Client: I have a 79-residue minibinder and its target, a DUF6631 family protein from Rhodanobacteraceae.

Target: MSVGAKPEDGEKDLAVLFPGRSATIADRIVAMRELNFVESLQHGGQIASLAEAMSAVALQGQLDDLDSLRQVFADRHEQVLDLIAVSCDQEPSWVRTLDARDGENLLLLWWAVHADFFLRRVLTRVQLELLRKVGARDGQTSSRPSPNLGTTRNGSVTTPTVS

Starting binder: NIDLAEAFFENFLSILDWVIDRFDNEEIIKLLTRVFLRFLRYFVERFGDDDDEDEDEIEDYYEDRFQRRLDRRRRRRRR

Modelled complex:
């Protein structure tokens, strides 16, 4: 038992016990956690839709534009609110009652916890799209009608091509 | 709200390592770096104290850590 401040130790211990992130939102301490595997499957369609939309924004060079990202979430607000509610173990009805500032803070907390999860999906989609465009431009003759990413583009492309 | 910024930064270091290992694509690394710095600035502005000196120091601190990690990983990839 550590000596720290006893009342605040209880609250800090709860934050440590919930390894996600915590913030005060509308006078409530909210512990945000990453979606678990089952939840990611249950919401797979919504997650894929978000990742696809973010990938489109990224391909336009605008993923660092907060208004563009905010619009992606706004266009899918019901799904985003459900993901947030699940991630912080709150009722969706409570999330819907938040004012604009508290709602944005909750969204940012959710994003801070899930940035890794979504950006890996987004950047994978961006890379695949870039590879598809290179394959289409690079070899109208060398590309096969059924390109397979598991079959390396050119396992036998000779090594001296360092770039 | 320094804890939130640190948590956000640690997540981005993990993504950076993953991007360098998986894609080795300069444009994707640049995109990730821009996204990180934009969100870092936003978090510092929104959740930091109104002390301008602390905000600039926090941004410089995390930017330096991010850049050092990127440089270290790039050296290891080139070897």
């Amino acid at each position: 038992m550590s000596v720290g401040a006893k009342p605040e130790d209880g609250e800090k211990d709860l934050a440590v016990l919930f390894p996600g992130r915590s913030a005060t939102i509308a006078d409530r301490i909210v512990a945000m956690r990453e979606l678990n595997f089952v939840e990611s499957l249950q919401h797979g369609g919504q997650i894929a839709s978000l990742a696809e939309a973010m990938s489109a924004v990224a391909l336009q060079g605008q993923l660092d534009d907060l208004d563009s990202l905010r619009q992606v979430f706004a266009d899918r607000h019901e799904q985003v609110l459900d993901l947030i509610a699940v991630s912080c173990d709150q009722e969706p009805s409570w999330v819907r009652t938040l004012d604009a500032r508290d709602g944005e803070n909750l969204l940012l907390l959710w994003w801070a916890v899930h940035a890794d999860f979504f950006l890996r999906r987004v950047l994978t989609r961006v890379q695949l799209e870039l590879l598809r465009k290179v394959g289409a431009r690079d070899g109208q003759t060398s590309s096969r009608p059924s390109p397979n990413l598991g079959t390396t583009r050119n396992g036998s492309v000779t090594t001296p091509t360092v770039s | 709200n320094i804890d939130l910024a640190e948590a956000f930064f640690e997540n981005f270091l993990s993504i950076l390592d993953w991007v360098i290992d998986r894609f080795d694509n300069e444009e994707i690394i640049k995109l990730l770096t821009r996204v990180f710095l934009r969100f870092l600035r936003y978090f510092v502005e929104r959740f930091g104290d109104d002390d301008d000196e602390d905000e600039d120091e926090i941004e410089d601190y995390y930017e330096d850590r991010f850049q050092r990690r990127l440089d270290r990983r790039r050296r290891r990839r080139r070897r």

How does the binder sit?

Consultant: Its first two helices lie against a mostly helical surface. On helix 1, binder F8, F12 and I15 meet target A112, D116 and L119, while W18 rests against target R120. Helix 2 runs from target L123 and Q127, past L63, D64, L66 and W111, to E104, N105 and L108. All structures and outcomes here come from prediction rather than measurement, so real binding may differ.

Client: What happens with L31F and R34A in the binder?

Consultant: L31 grazes target A58, L63 and L123, and R34 forms a salt bridge with target D64. The variant is predicted to be severely damaging, with no reliable placement on the target. The larger ring may crowd the site, or the lost charge pair may matter. The starting design remains the parent sequence, the one each new variant is built on and compared with.

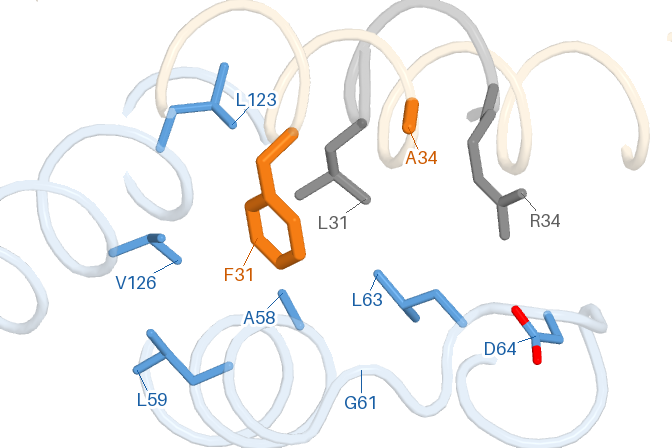
L31F and R34A near target L63, D64 and L123, with old side chains gray, new ones orange and target residues blue. Here and below, any dashes link polar atoms that lie close in one sampled model; some don't hold up in repeat predictions, and the text doesn't count them.

Client: What about F8L, S14G and F43M?

Consultant: F8 touches target A112, S14 hydrogen-bonds to target R120, and F43 lies against target L108. Together the mutations are predicted to be advantageous, and they enter the parent sequence. M43 keeps the L108 contact, but L8 has no stable partner, G14 only brushes R120, and a few contacts elsewhere disappear. Smaller side chains may let the helices settle better, though the contacts don't explain the gain.

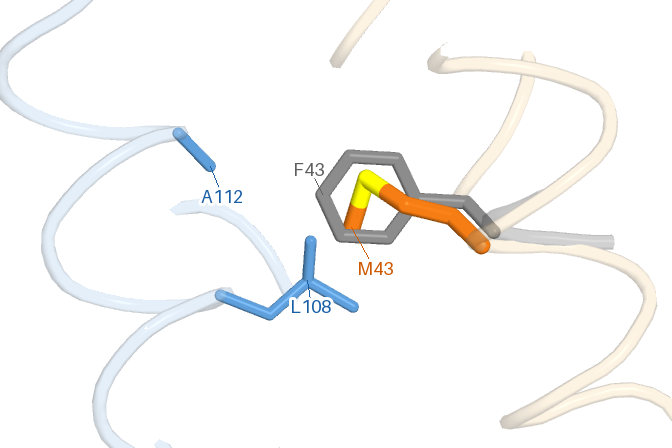
F43M beside target L108 and A112.

Client: And L32F with R46H?

Consultant: L32 lightly touches target L119 and L123. R46 lies along target E104 and hydrogen-bonds to N105 and the R101 backbone. This pair is predicted to be very damaging, and the binding mode becomes uncertain. Histidine lacks arginine's reach and phenylalanine needs more room than leucine, so either could be responsible.

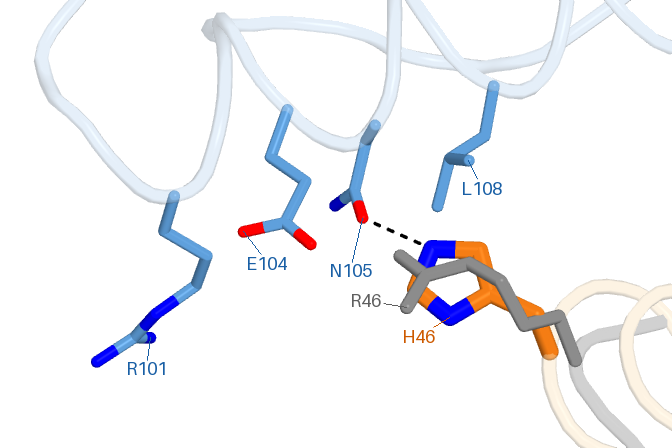
R46H among target R101, E104, N105 and L108.

Client: How do L4I and F47S fare?

Consultant: In the current parent sequence, L4 has no consistent partner, while F47 rests on target N105 and L108. The change is predicted to be advantageous, and both mutations are kept. Neither new residue holds a steady contact, but binder F39 now touches target L66 and L69, and binder R46 makes a salt bridge with target E104. Removing the ring may help helix 2 seat itself, although I4 could contribute.

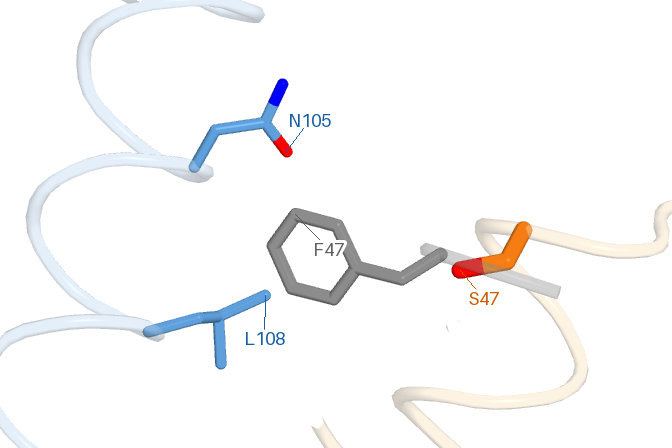
F47S next to target N105 and L108.

Client: Suppose I combine I15M, R34K, V35F and F39L?

Consultant: On the target, I15 touches D116 and L119, R34 pairs with D64, V35 meets L63 and D64, and F39 contacts L66, L69 and W111. The combination is predicted to be severely damaging and yields no dependable complex. Reshaping three hydrophobic contacts at once may spoil the fit, but no single mutation can be blamed.

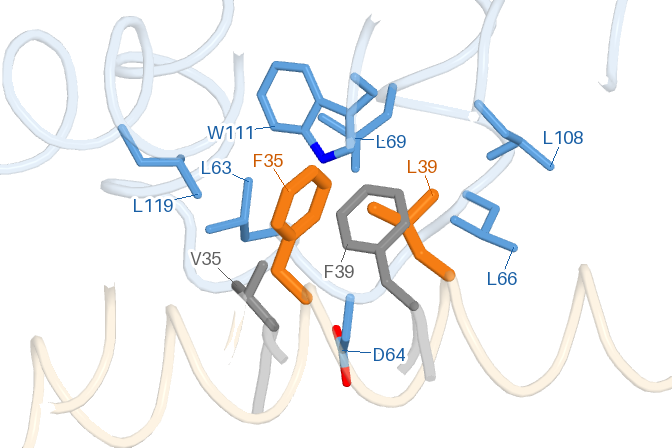
V35F and F39L near target L63, D64, L66, L69 and W111.

Client: What about F23I, F39Q and Y42F?

Consultant: F23 lies against target T124 and Q127, and F39 against target L66, L69 and W111. Y42 touches target L66 and L108 and hydrogen-bonds to E104. These mutations are predicted to be highly damaging, leaving the binder without a clear position. Phenylalanine lacks the hydroxyl that would bond to E104, which is one possible cause among the three changes.

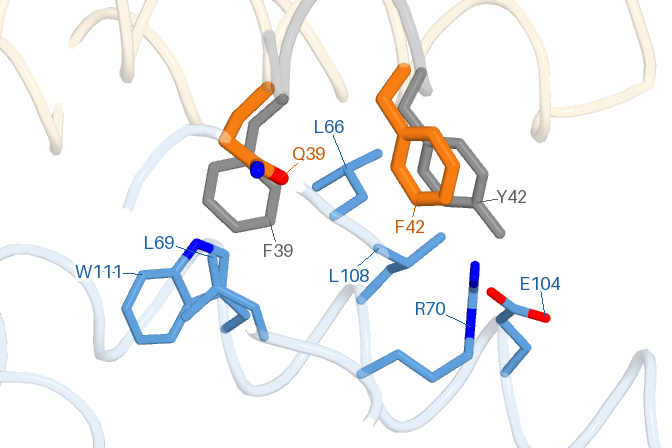
F39Q and Y42F near target L66, E104, L108 and W111, with the variant overlaid on the earlier design's pose.

Client: And F23L alone?

Consultant: That replaces the ring touching target T124 and Q127. It is predicted to be advantageous and joins the parent sequence. L23 contacts target L123 and Q127, with a backbone hydrogen bond to Q127. Further away, binder I4 and L8 pick up target L109 and A112, and binder N11 bonds to the target's D116 backbone. Leucine probably fits this spot better, letting helix 1 settle along its length.

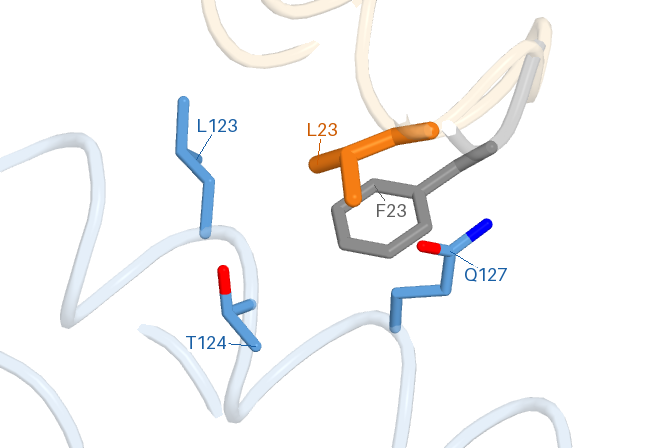
F23L beside target L123, T124 and Q127.

Client: What does W18Y do?

Consultant: W18 lies against target R120. Tyrosine here is predicted to be severely damaging. Yet Y18 keeps that contact and adds a hydrogen bond to target T124, which binder L23 now touches too. The contacts don't account for the loss, though tryptophan's broader ring may cover the arginine better.

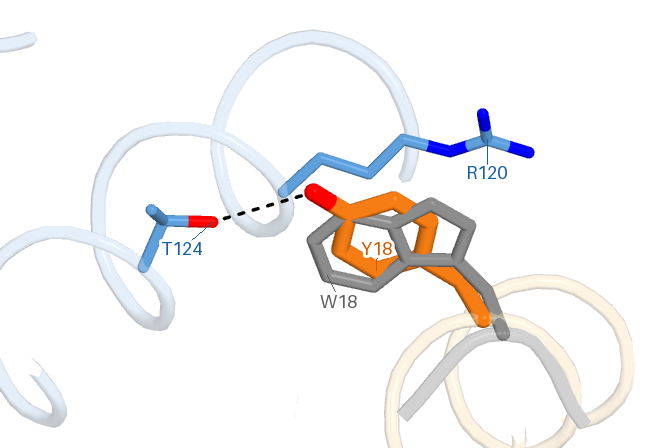
W18Y with target R120 and T124.

Client: What if L31F is paired with V35W?

Consultant: L31 sits against target L63 and L123, and V35 against target L63 and D64. The pair is predicted to be very damaging, and no convincing arrangement emerges. Every variant with an aromatic ring at either position has fared this way, which suggests limited space around L63, although none of those mutations appears alone.

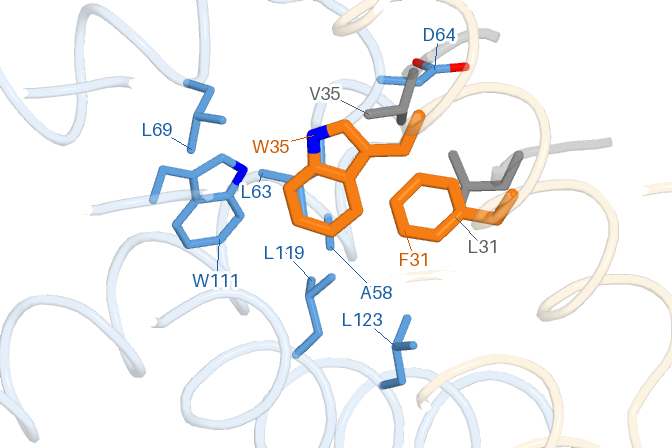
V35W and L31F around target L63, D64 and L123.

Client: How about D3Q together with W18Y?

Consultant: D3 has no regular target contact, and W18 covers target R120. This variant is predicted to be severely damaging. Q3 skims target S22 and A23, while Y18 again touches R120 and bonds to target T124. Since W18Y does comparable harm alone, it is the likely cause.

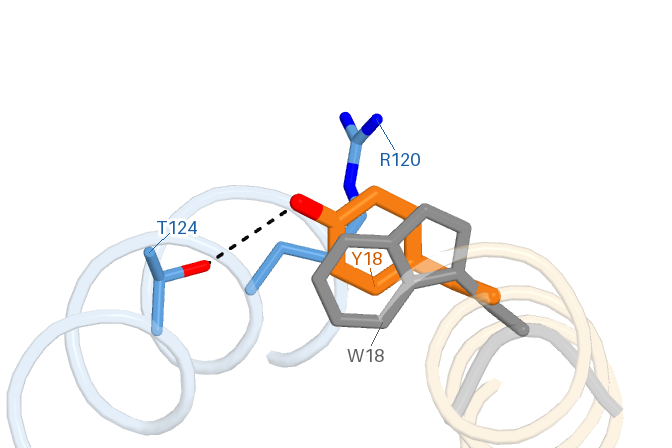
W18Y alongside target R120 and T124.

Client: And D3Q by itself?

Consultant: Replacing that unengaged aspartate is predicted to be tolerated, with essentially no change, so the parent sequence keeps D3. Q3 brushes target S22, A23 and T24. Binder I4 gains target N105, while binder R34 packs less closely with target D64. Position 3 seems peripheral, which supports blaming W18Y for the pair's result.

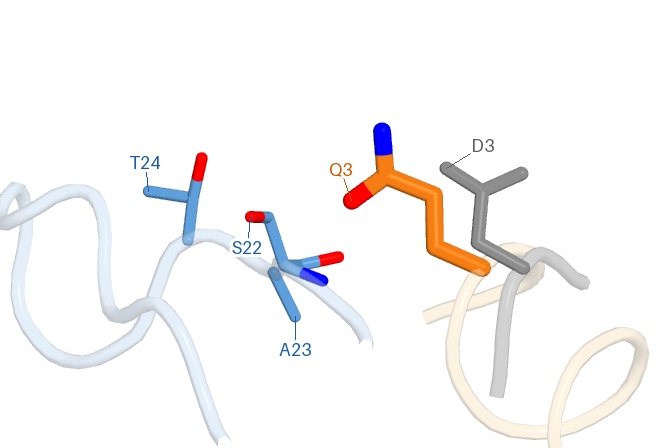
D3Q near target S22, A23 and T24.

Client: What about A7I?

Consultant: A7 touches target R21. Isoleucine is predicted to be tolerated, performing about the same, and is not adopted. I7 keeps R21 and also reaches target A112. There appears to be room for a larger hydrophobic side chain, but filling it brings no clear benefit here.

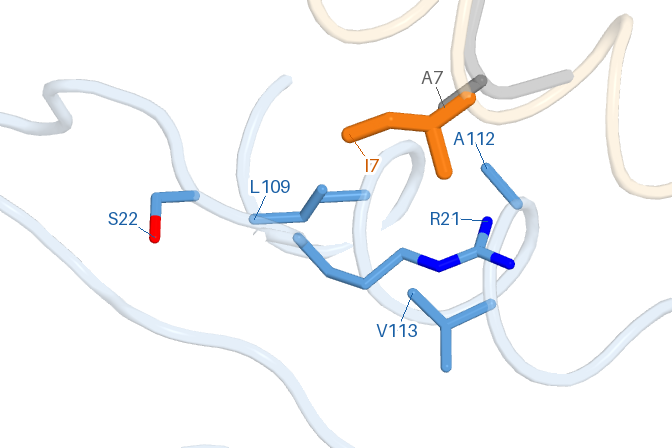
A7I near target R21, A112 and V113.

Client: How do F39L and R46H do together?

Consultant: F39 contacts target L66, L69 and W111. R46 touches target E104 and L108 and bonds to N105 and the R101 backbone. The variant is predicted to be damaging, though less drastically than the earlier setbacks. L39 keeps L66 and W111 but loses L69, and H46 keeps E104 and L108 but loses both hydrogen bonds. The smaller side chains plausibly fall short of those partners.

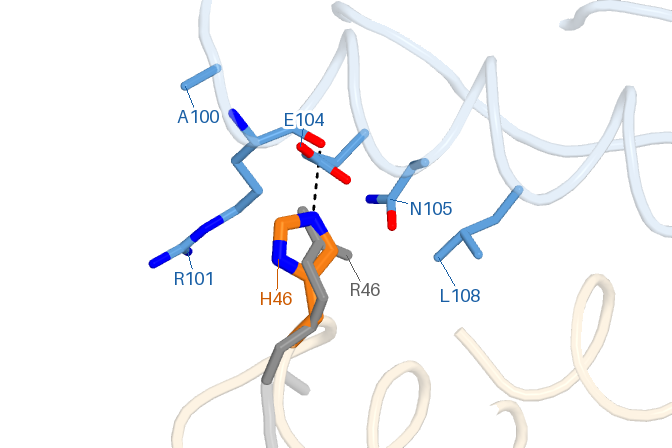
R46H beside target R101, E104, N105 and L108.

Client: What about A7I, R34K, F39Q and R46Y?

Consultant: On the target, A7 touches R21, R34 forms the D64 salt bridge, and F39 meets L66, L69 and W111. R46 contacts E104 and L108 and bonds to R101 and N105. The set is predicted to be advantageous and becomes the parent sequence.

The binder shifts its position. I7 reaches target R21, A112 and V113, and K34 touches D64 without the salt bridge. Q39 lies against W111 and hydrogen-bonds to it. Y46 keeps E104, L108 and the R101 backbone bond, perhaps because tyrosine reaches further than histidine. No one mutation earns the credit: A7I alone is neutral, and R34K and F39Q each also occur in a badly damaged variant, so their company probably matters.

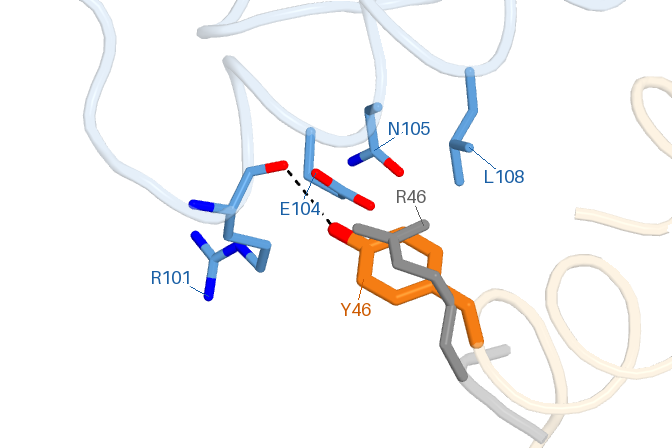
R46Y near target R101, E104, N105 and L108, with the old binder overlaid on the new pose.

Client: And W18Y with S47F and Y62W?

Consultant: W18 rests on target R120, while S47 and helix 3's Y62 have no lasting target contacts. The trio is predicted to be highly damaging, with no trustworthy docking. W18Y is suspect given its earlier results, but the other two may add to the harm.

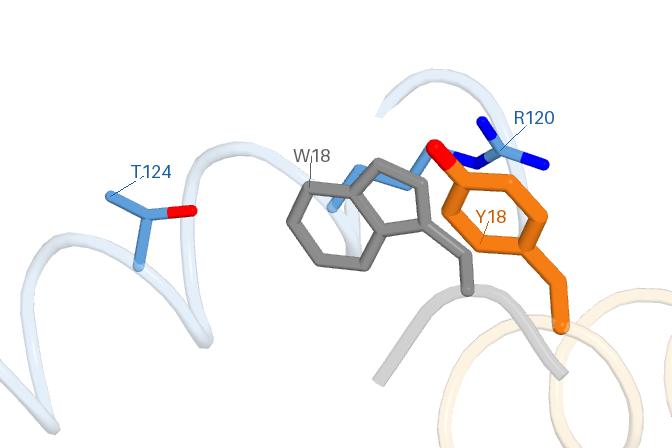
W18Y near target R120 and T124, with the variant superimposed on the earlier design's pose.

Client: What does S47F do alone?

Consultant: S47 makes no steady target contact, and this mutation restores the starting residue. It is predicted to be severely damaging, and the binder no longer finds a definite placement. The starting design accommodates F47 against target N105 and L108, so the ring probably conflicts with the shifted pose or with newer neighbours such as binder Y46.

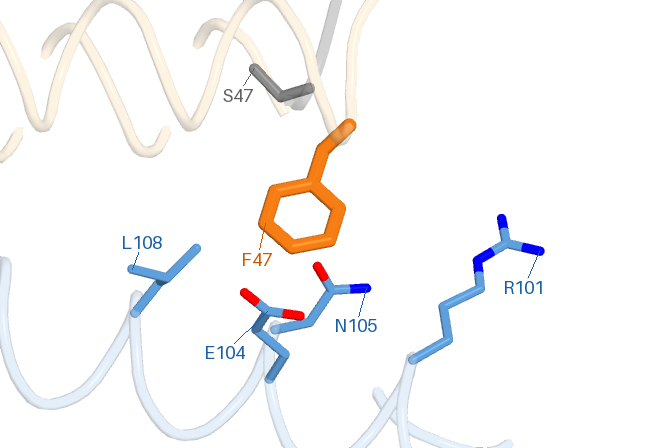
S47F beside target R101, E104, N105 and L108.

Client: How about G14E, D21Y, L23T and M43Y?

Consultant: G14 just reaches target R120, and binder D21 has no stable partner. L23 touches target L123 and Q127, with its backbone bond to Q127, and M43 meets target L108. The combination is predicted to be very damaging, leaving the complex poorly defined. Threonine offers less hydrophobic surface than leucine and suits helices less well, but the other three mutations add bulk, so the cause is unresolved.

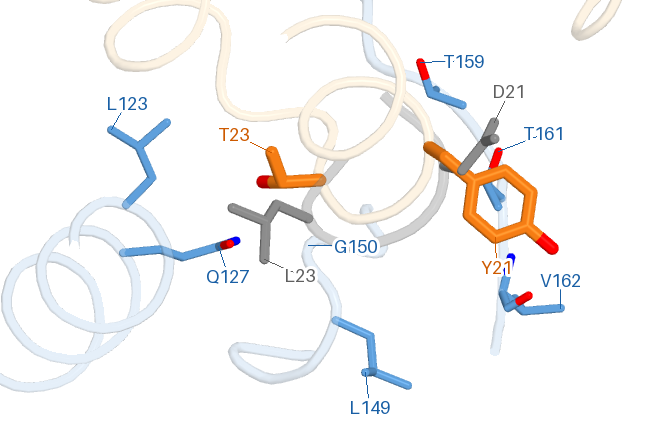
L23T and D21Y with target residues including L123 and Q127, the variant overlaid on the earlier design's pose.

Client: Which design comes out best overall?

Consultant: The one carrying L4I, A7I, F8L, S14G, F23L, R34K, F39Q, F43M, R46Y and F47S. It is predicted to be far better than the start, with a confidently modelled interface.

Its sequence is: NIDIAEILFENFLGILDWVIDRLDNEEIIKLLTKVFLRQLRYMVEYSGDDDDEDEDEIEDYYEDRFQRRLDRRRRRRRR

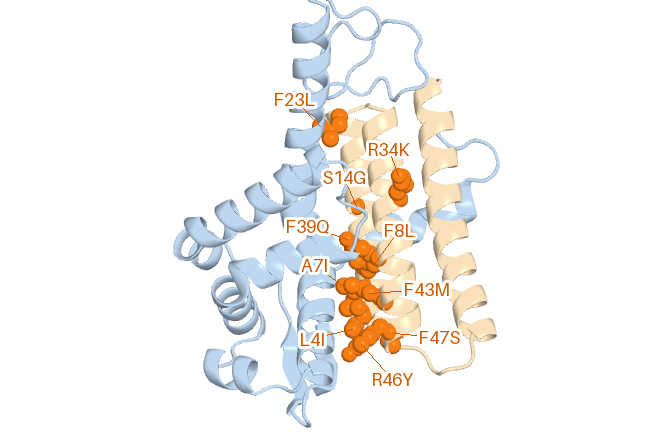
The whole final complex, with the target pale blue, the binder pale orange and side chains that differ from the start as orange spheres.

Client: So what does this target want from a binder?

Consultant: The predictions favor two helices with moderately sized hydrophobic side chains along the target's nonpolar surface. Binder I4, I7 and L8 cover target L108, L109, A112 and V113, while F12 and I15 meet target L119. Binder L23, I28, L31 and V35 span target Q127, L123 and L63, and M43 rests on target L108. The clearest single preferences are leucine over phenylalanine at 23, tryptophan over tyrosine at 18 against target R120, and a small serine over phenylalanine at 47 in the final pose.

Polar groups complete the modelled fit. Binder N11 bonds to the target backbone at A112 and D116, Q39 to target W111, Y42 to target E104, and Y46 to the target's R101 backbone. On helix 3, binder R69 and R72 form salt bridges with target D13 and D9. None of these is tested in isolation.

The predictions argue against W18Y and S47F most firmly. Less certainly, because they appear only in combinations, they disfavor aromatic rings at binder positions 31, 32 and 35, and histidine at 46. Added bulk or an extra hydrogen bond is worth little here unless the rest of the interface still fits.